# Mutating a minibinder against GreAB

The target was transcription elongation factor GreAB from Verrucomicrobiota.

Target sequence: MDKTPLRRAIIGQLQADLDVQTRAALMAREEATHDESRATSKYETHGQEAAYLAGSQAKLAVEIQESIALWNSLPLPDFAPDGVIDIGALVALESRPGRTVWYLLAPRSGGITVGLDGREITLITPQSPLGRQLHGRRIGAVVTLPGRTGAQPHRVTMIE

Starting binder: MSKIEELVSKVKFIRQEVKDSKDDGIANFYYSKKLARLKKQLRRQLRKEYGSKAEELFHKLLQ

Co-folded model of the target and the binder:
């Protein structure tokens, strides 16, 4: 399949979250440096907490910026139905008829979920528990996801 | 499997991903967002089906 719309959806989600995190970091920095003039000792502690939040959010924003750069250049090859799951593979897992979940094996940005053509696609990395099970497998492989009653089997039904 | 059981399964799965991503800030961020959304969906479904007992059941199901 042409994965240009998928790449666009992922970058769009990252950009939206970057904007949110950048705004949150600026607001927390303003609160941390705002001041002193309003503070009792309790409010000075509050300002220190806001400074910690600003630093954490800024670090995350930088990581999102780096991920956007990665996604702009990352090859997303097509996979043959008899191919091996590797970076860039869009994979369908089926637990029962009519119950399909979609994953994209990605080098970074695990956990992002995007919608495309009526499908909800979740990114996973090869280092994640599910990613380790999928990497190197083919159609027909059975992998497990944690479930309410223990491991729940899912079968690889499509690779794109 | 009921809608409640499905949501509980998803919450438990994503809760584990949050734990497993503590050293990857982006993954931890996105899994934490997904976990919060799924918990909200579970609470909503529990309120729909069980009314005032929903919060007690939420905590019991996710133990």
């Amino acid at each position: 399949m042409d994965k240009t719309p998928l790449r666009r959806a992922i970058i769009g989600q990252l950009q939206a979250d970057l904007d949110v995190q950048t705004r949150a970091a600026l607001m927390a920095r303003e609160e941390a440096t705002h001041d002193e003039s309003r503070a009792t000792s309790k409010y000075e502690t509050h300002g220190q907490e806001a400074a910690y939040l600003a630093g954490s959010q800024a670090k995350l924003a930088v990581e999102i910026q780096e991920s956007i750069a990665l996604w702009n250049s990352l090859p997303l090859p097509d996979f043959a139905p008899d191919g091996v799951i590797d970076i860039g593979a869009l994979v369908a897992l089926e637990s029962r008829p009519g119950r399909t979940v979609w994953y994209l094996l990605a080098p970074r940005s695990g956990g992002i979920t995007v919608g495309l053509d009526g499908r909800e696609i979740t990114l996973i990395t090869p280092q994640s528990p599910l990613g380790r099970q999928l990497h190197g497998r083919r159609i027909g492989a059975v992998v497990t996801l944690p479930g309410r009653t223990g491991a729940q089997p899912h079968r690889v039904t499509m690779i794109e | 499997m009921s809608k409640i059981e499905e949501l509980v399964s998803k919450v438990k799965f994503i809760r584990q991903e949050v734990k497993d991503s503590k050293d990857d800030g982006i993954a931890n961020f996105y899994y934490s967002k997904k976990l919060a959304r799924l918990k909200k969906q579970l609470r909503r479904q529990l309120r729909k089906e069980y009314g005032s007992k929903a919060e007690e059941l939420f905590h019991k199901l996710l133990q």

All structures and effects on binding described here came from computation, not experiment.

## The binder's helices and the target's G110–I112 stretch

Design 1 introduced Y30W. On the binder's second helix, Y30 lay against target L14, D17, G111 and I112 and hydrogen-bonded to D17. When modeled, the mutation appeared to impair binding, so the starting binder remained the incumbent, the best design so far. No reliable complex emerged, perhaps because tryptophan was too bulky for the site.

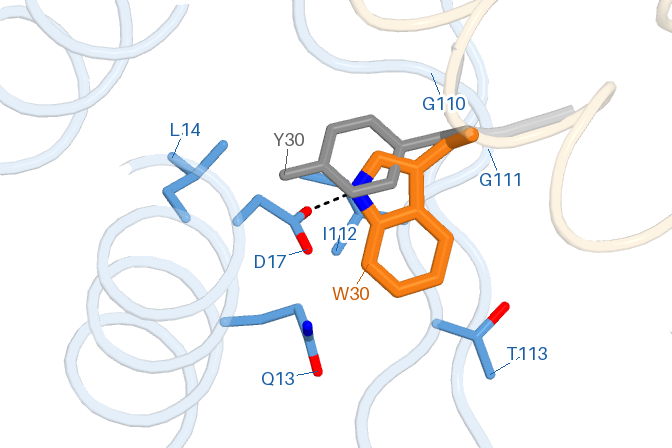
Y30W near target L14, D17, G111 and I112, with the old side chain gray, the new one orange and target residues blue. Throughout, dashed lines are the polar contacts of just the one model drawn; some don't hold up in repeat predictions, and the text doesn't count them.

Design 2 paired S9Y with Y31V. S9, on the first helix, grazed the target's P146–R148 segment, while Y31 covered target G110 and G111. In silico, the pair lowered affinity and was dropped. The binder could not be placed with confidence. Glycines leave backbone exposed for a flat ring to cover, which valine may have done poorly, though S9Y could also have been responsible.

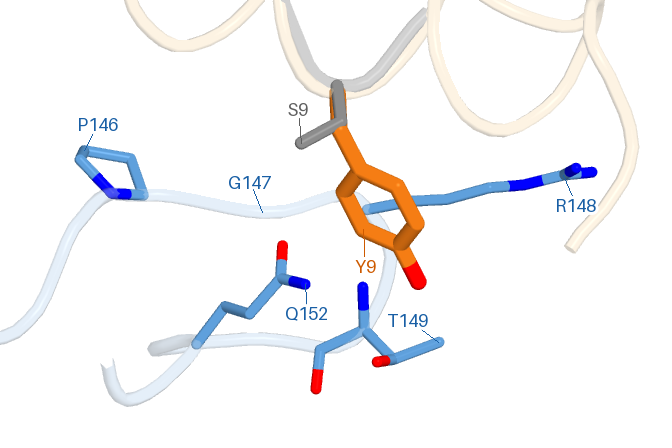
S9Y, overlaid on the earlier pose, near target P146, G147 and R148.

Design 3 made I26V, where isoleucine touched target E63, I64 and S109. This was a predicted gain for binding and became the incumbent. Valine still met E63 and I64, and the backbone of binder G25 gained a hydrogen bond to E63, although binder E6 lost its salt bridge to target R99. The smaller side chain probably let the helix settle closer.

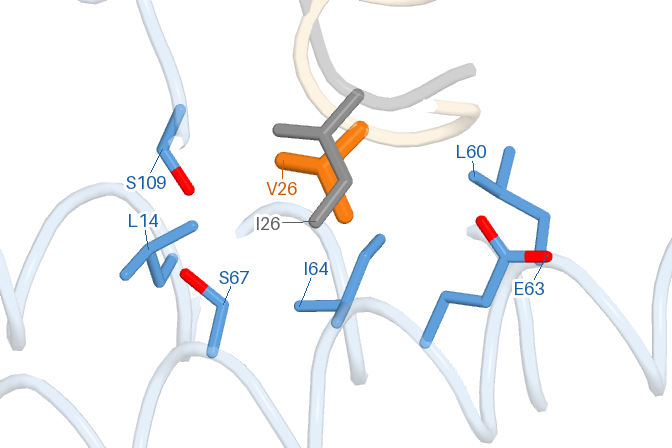
I26V near target E63, I64 and S109.

Design 4 combined E17F, Y30H and Y31S. Binder E17 brushed target S128 and P129, Y30 hydrogen-bonded to target D17, and Y31 lay over G110 and G111, bonding to the latter's backbone. As modeled, the set appeared to impair binding severely and was discarded. No dependable pose was found. Losing the Y31 ring was a plausible cause, but it was not tested alone.

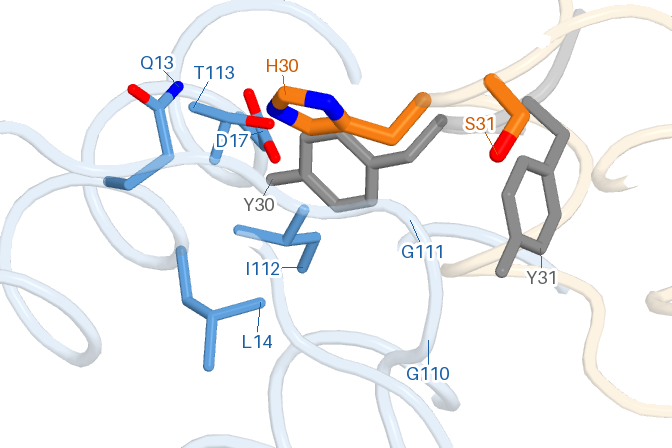
Y30H and Y31S near target D17, G110, G111 and I112.

Design 5 brought together E6L, S9N and Y30H. E6 hardly reached target R99, S9 hydrogen-bonded to the backbone of target G147 and R148, and Y30 still bonded to D17. In silico, affinity rose, and all three mutations were carried forward. L6 packed against G147 and R148, N9 bonded to the G147 backbone, and H30 kept the D17 bond and the contact with G111 and I112. Leucine may have supplied useful nonpolar surface, though the credit could not be divided. Histidine alone evidently did not explain design 4.

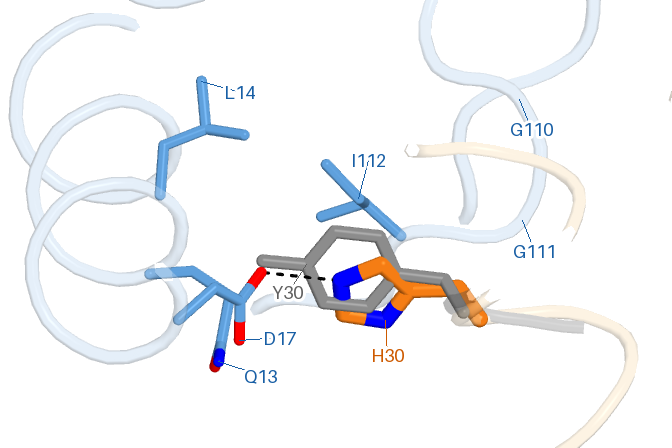
Y30H near target D17, G111 and I112.

## The loop between the binder's helices

Design 6 carried K3H, D23E and D24M. K3 had no lasting contact. In the loop, the D23 backbone bonded to target R108, while D24, though near the like charge of target E63, formed a salt bridge with R108 and bonded to the S109 backbone. The set was a large predicted loss and was abandoned. It gave no credible complex, possibly because methionine could not replace the polar interactions of D24.

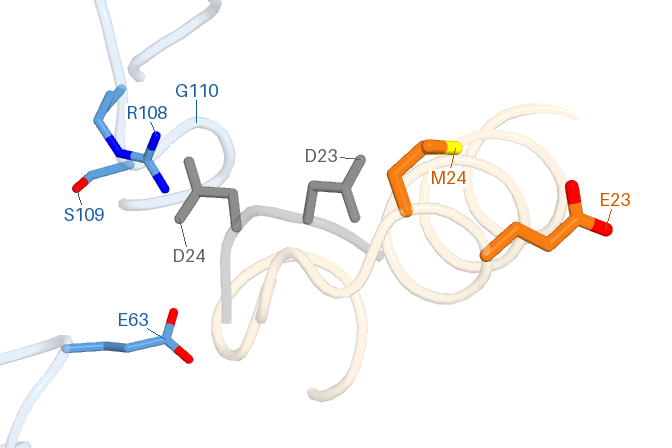
D23E and D24M, overlaid on the earlier pose, near target E63, R108 and S109.

Design 7 tried S2A, D23W and A27S. S2 skimmed target R148, D23 offered its backbone to R108, and A27 rested on target S109 and G110. In the model, these changes appeared to enhance binding, giving a new incumbent. W23 spread across target R108, T125 and Q127, S27 hydrogen-bonded to the S109 and G110 backbone, and A2 remained peripheral. A broad ring and a small hydroxyl probably both suited this exposed target loop.

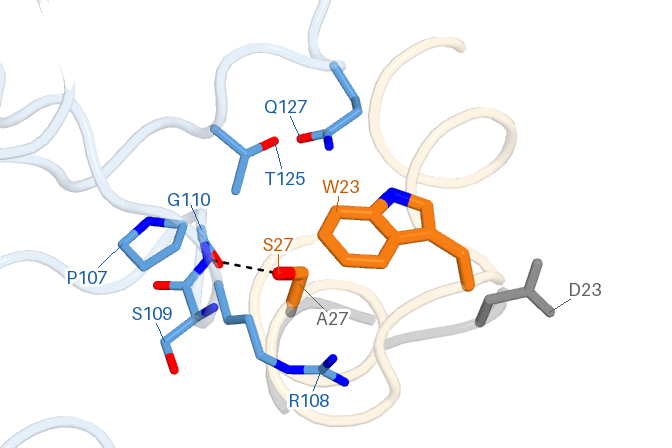
D23W and A27S near target R108, S109, G110, T125 and Q127.

## The second helix and the target's helical face

Design 8 combined V26F, F29Q and H30F. V26 sat against target E63, I64 and S109, F29 against Q21 and L60, and H30 bonded to D17. Computed affinity fell sharply, and the incumbent stayed. No pose was trustworthy. Phenylalanine may have crowded position 26, and at position 30 it could not hydrogen-bond.

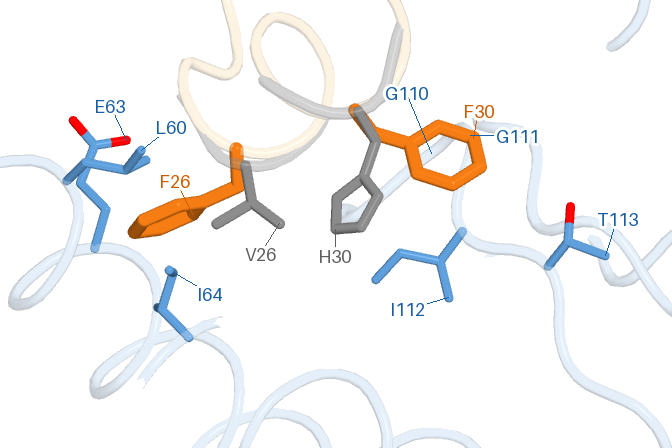
V26F and H30F, overlaid on the earlier pose, near target E63, I64, G111 and I112.

Design 9 made A2Q, G25R and F29Q. A2 grazed target R148, the G25 backbone bonded to E63, and F29 touched Q21 and L60. This was a predicted loss and was not kept. Q2 made no stable contact. R25 formed a salt bridge with E63 but approached the positive target K59, while Q29 bonded to Q21 and still touched L60. Charge repulsion or the missing ring may have outweighed the new polar contacts.

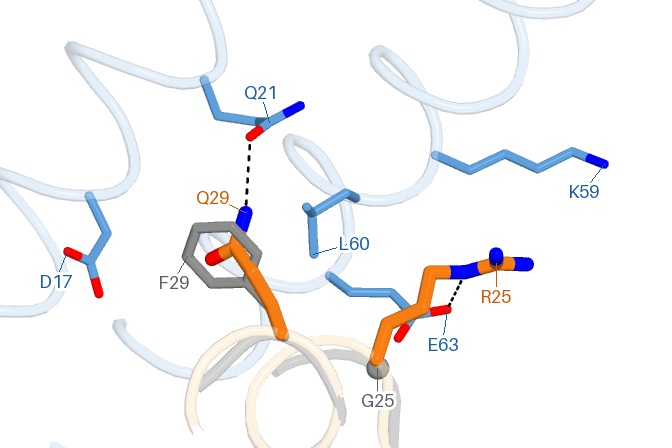
G25R and F29Q near target Q21, K59, L60 and E63.

Design 10 tested K39E, at a second-helix position without lasting target contact. The modeled charge reversal appeared to leave binding about the same, and the incumbent was retained. Glutamate did not engage the target either, which likely explained the indifference.

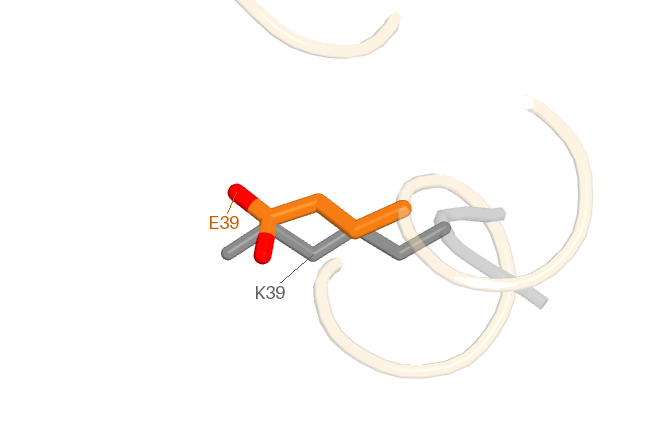
K39E, with no target residue close enough to be drawn.

Design 11 made F29K alone, replacing the ring that lay on target Q21 and L60. In silico, it lowered affinity greatly and was rejected. The binder had no convincing placement, suggesting that a flexible, charged side chain was a poor cover for L60.

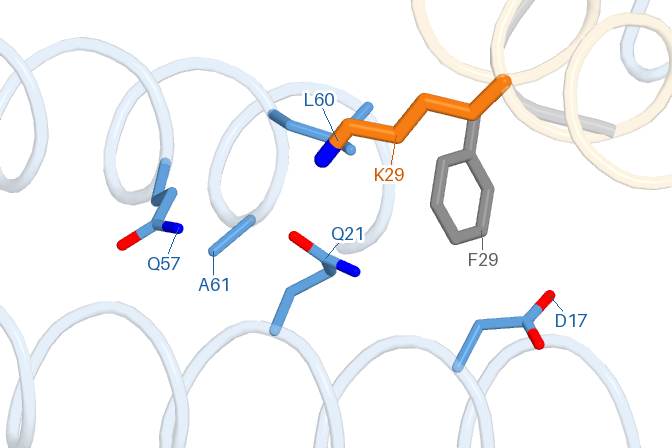
F29K, overlaid on the earlier pose, near target D17, Q21 and L60.

Design 12 paired F13M with V26F. On the first helix, F13 packed against target L145 and P146, while V26 met E63, I64 and S109. The pair was a large predicted loss and was set aside. As with the earlier V26F design, no reliable complex formed. That fitted a tight space at position 26, although removing the F13 ring may have contributed.

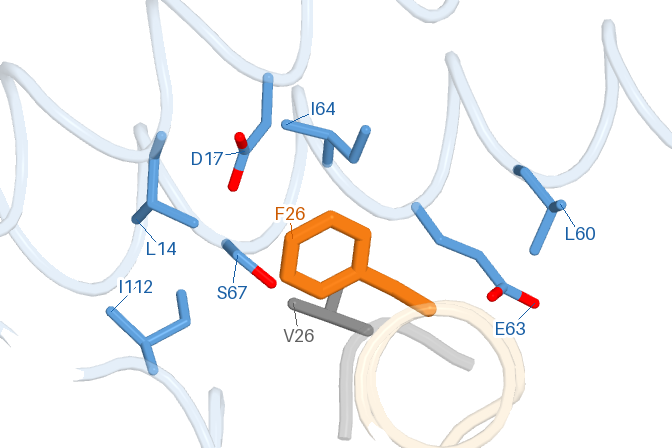
V26F near target L60, E63, I64 and S67.

## Contacts across both helices and the loop

Design 13 introduced E17L, D20E and F29M. Binder E17 lay on target P129, D20 brushed P129 and R132, and F29 covered Q21 and L60. As modeled, the set appeared to impair binding and was dropped. L17 and E20 stayed by P129, but M29 shifted to target D17, and binder W23 lost its contacts. The binder may have moved once no ring held it against L60.

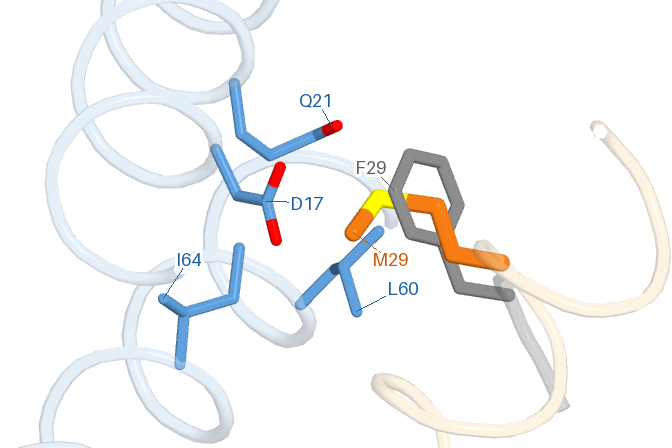
F29M near target D17, Q21 and L60.

Design 14 combined K10T, F29Y and K34Q. K10 just reached target P146, F29 rested on Q21 and L60, and K34 skimmed G111, T113 and T122. Computed affinity dropped steeply, so none was adopted. No dependable pose emerged, and the earlier contacts did not explain so large an effect.

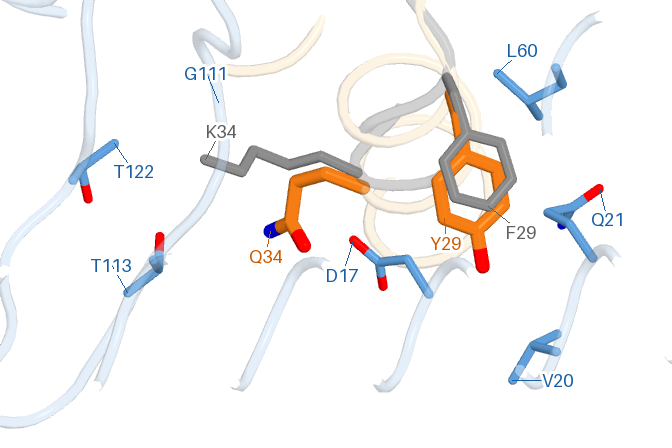
F29Y and K34Q, overlaid on the earlier pose, near target Q21, L60, T113 and T122.

Design 15 made the reversion W23D, removing the ring that lay across target R108, T125 and Q127. It was a predicted loss, so tryptophan stayed. Aspartate made no lasting contact despite the nearby arginine. This isolated change suggested that W23 had contributed to the gain in design 7.

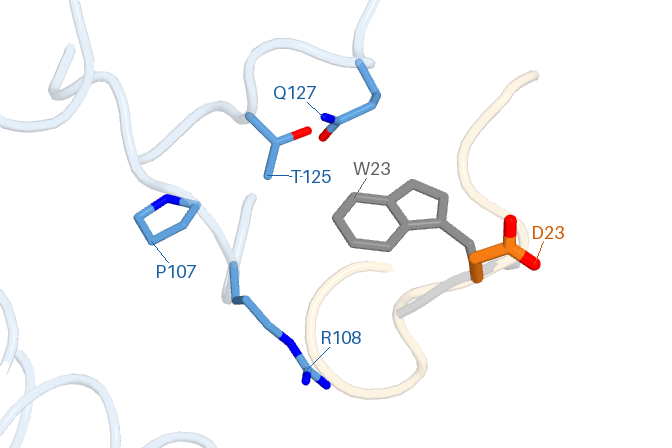
W23D near target R108, T125 and Q127.

Design 16 carried Q16V, H30R and K34S. Q16 grazed target P129, H30 bonded to D17, and K34 lay lightly by G111, T113 and T122. In the model, binding appeared to weaken, and the incumbent stood. V16 packed on P129, S34 remained marginal, and R30 formed a salt bridge with D17 and a hydrogen bond to target Q13. However, binder L6 and N9 lost their hold on the G147–R148 segment, so a shift of the first helix may have cancelled the local gains.

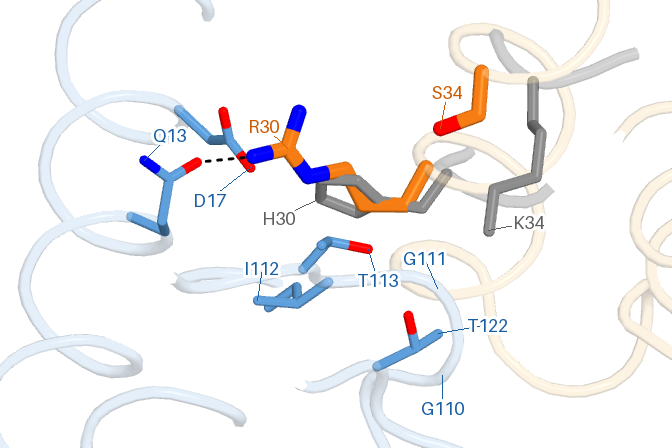
H30R and K34S near target Q13, D17, G111 and T113.

Design 17 paired E5N with K34L. E5 only brushed target R148, and K34 only brushed G111, T113 and T122. In silico, affinity fell greatly, and the pair was discarded. N5 bonded to R148 and L34 stayed marginal, but L6 again lost its packing and N9 its hydrogen bond. That rearrangement may have been costly, though it did not clearly explain the size of the fall.

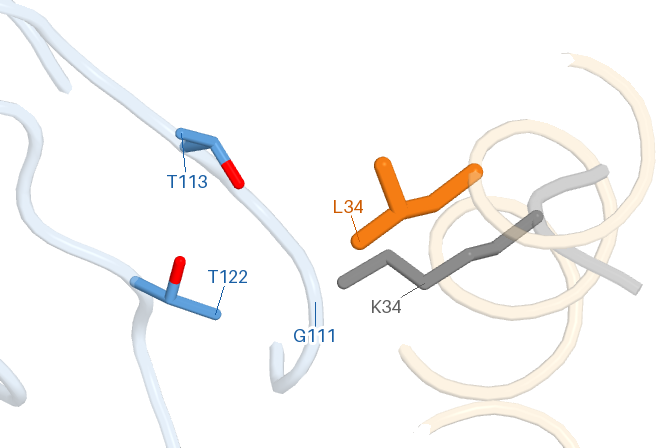
K34L near target G111, T113 and T122.

Design 18 combined I14S with F29Y. I14, on the first helix, had no lasting target contact, while F29 lay on Q21 and L60. This was a large predicted gain and became the incumbent. Y29 kept the ring's packing and added a hydrogen bond to Q21, and binder F13 gained contact with target P129. S14 stayed off the target but may have altered how the helices sat. Tyrosine suited this partly polar patch, yet it had also appeared in design 14, so its benefit either depended on its companions or was masked there.

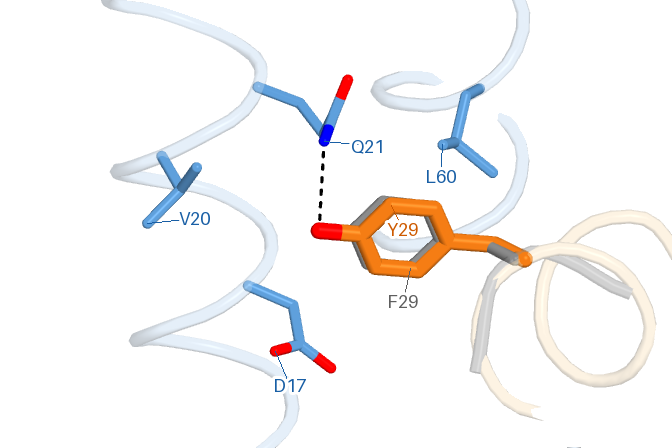
F29Y near target D17, V20, Q21 and L60.

## The whole interface

Design 18 was the best overall, with a confidently modeled interface and far better predicted binding than the start. It carried S2A, E6L, S9N, I14S, D23W, I26V, A27S, F29Y and Y30H.

Final binder: MAKIELLVNKVKFSRQEVKDSKWDGVSNYHYSKKLARLKKQLRRQLRKEYGSKAEELFHKLLQ

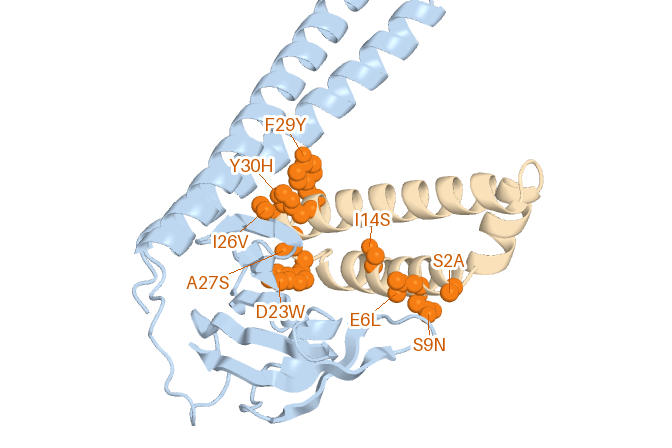
The final complex, with the target pale blue, the binder pale orange and side chains that differ from the start as orange spheres.

On the binder's second helix, the predictions favored a small nonpolar residue at 26 against target I64, a ring at 29 over Q21 and L60, a compact hydrogen-bonding ring at 30 for D17, and tyrosine at 31 over G110 and G111. Around the target's R108–G110 loop, they favored binder W23, D24 and S27. On the first helix, they favored keeping L6 and N9 against target G147 and R148, and F13 against P129, L145 and P146.

They disfavored large rings at binder position 26, tryptophan at 30, lysine at 29 and aspartate at 23. Designs that removed the ring at 13, 29 or 31, or replaced K34, also fared worse, though mostly in combinations that left the cause uncertain. A new salt bridge was not enough to improve predicted binding when packing elsewhere was given up.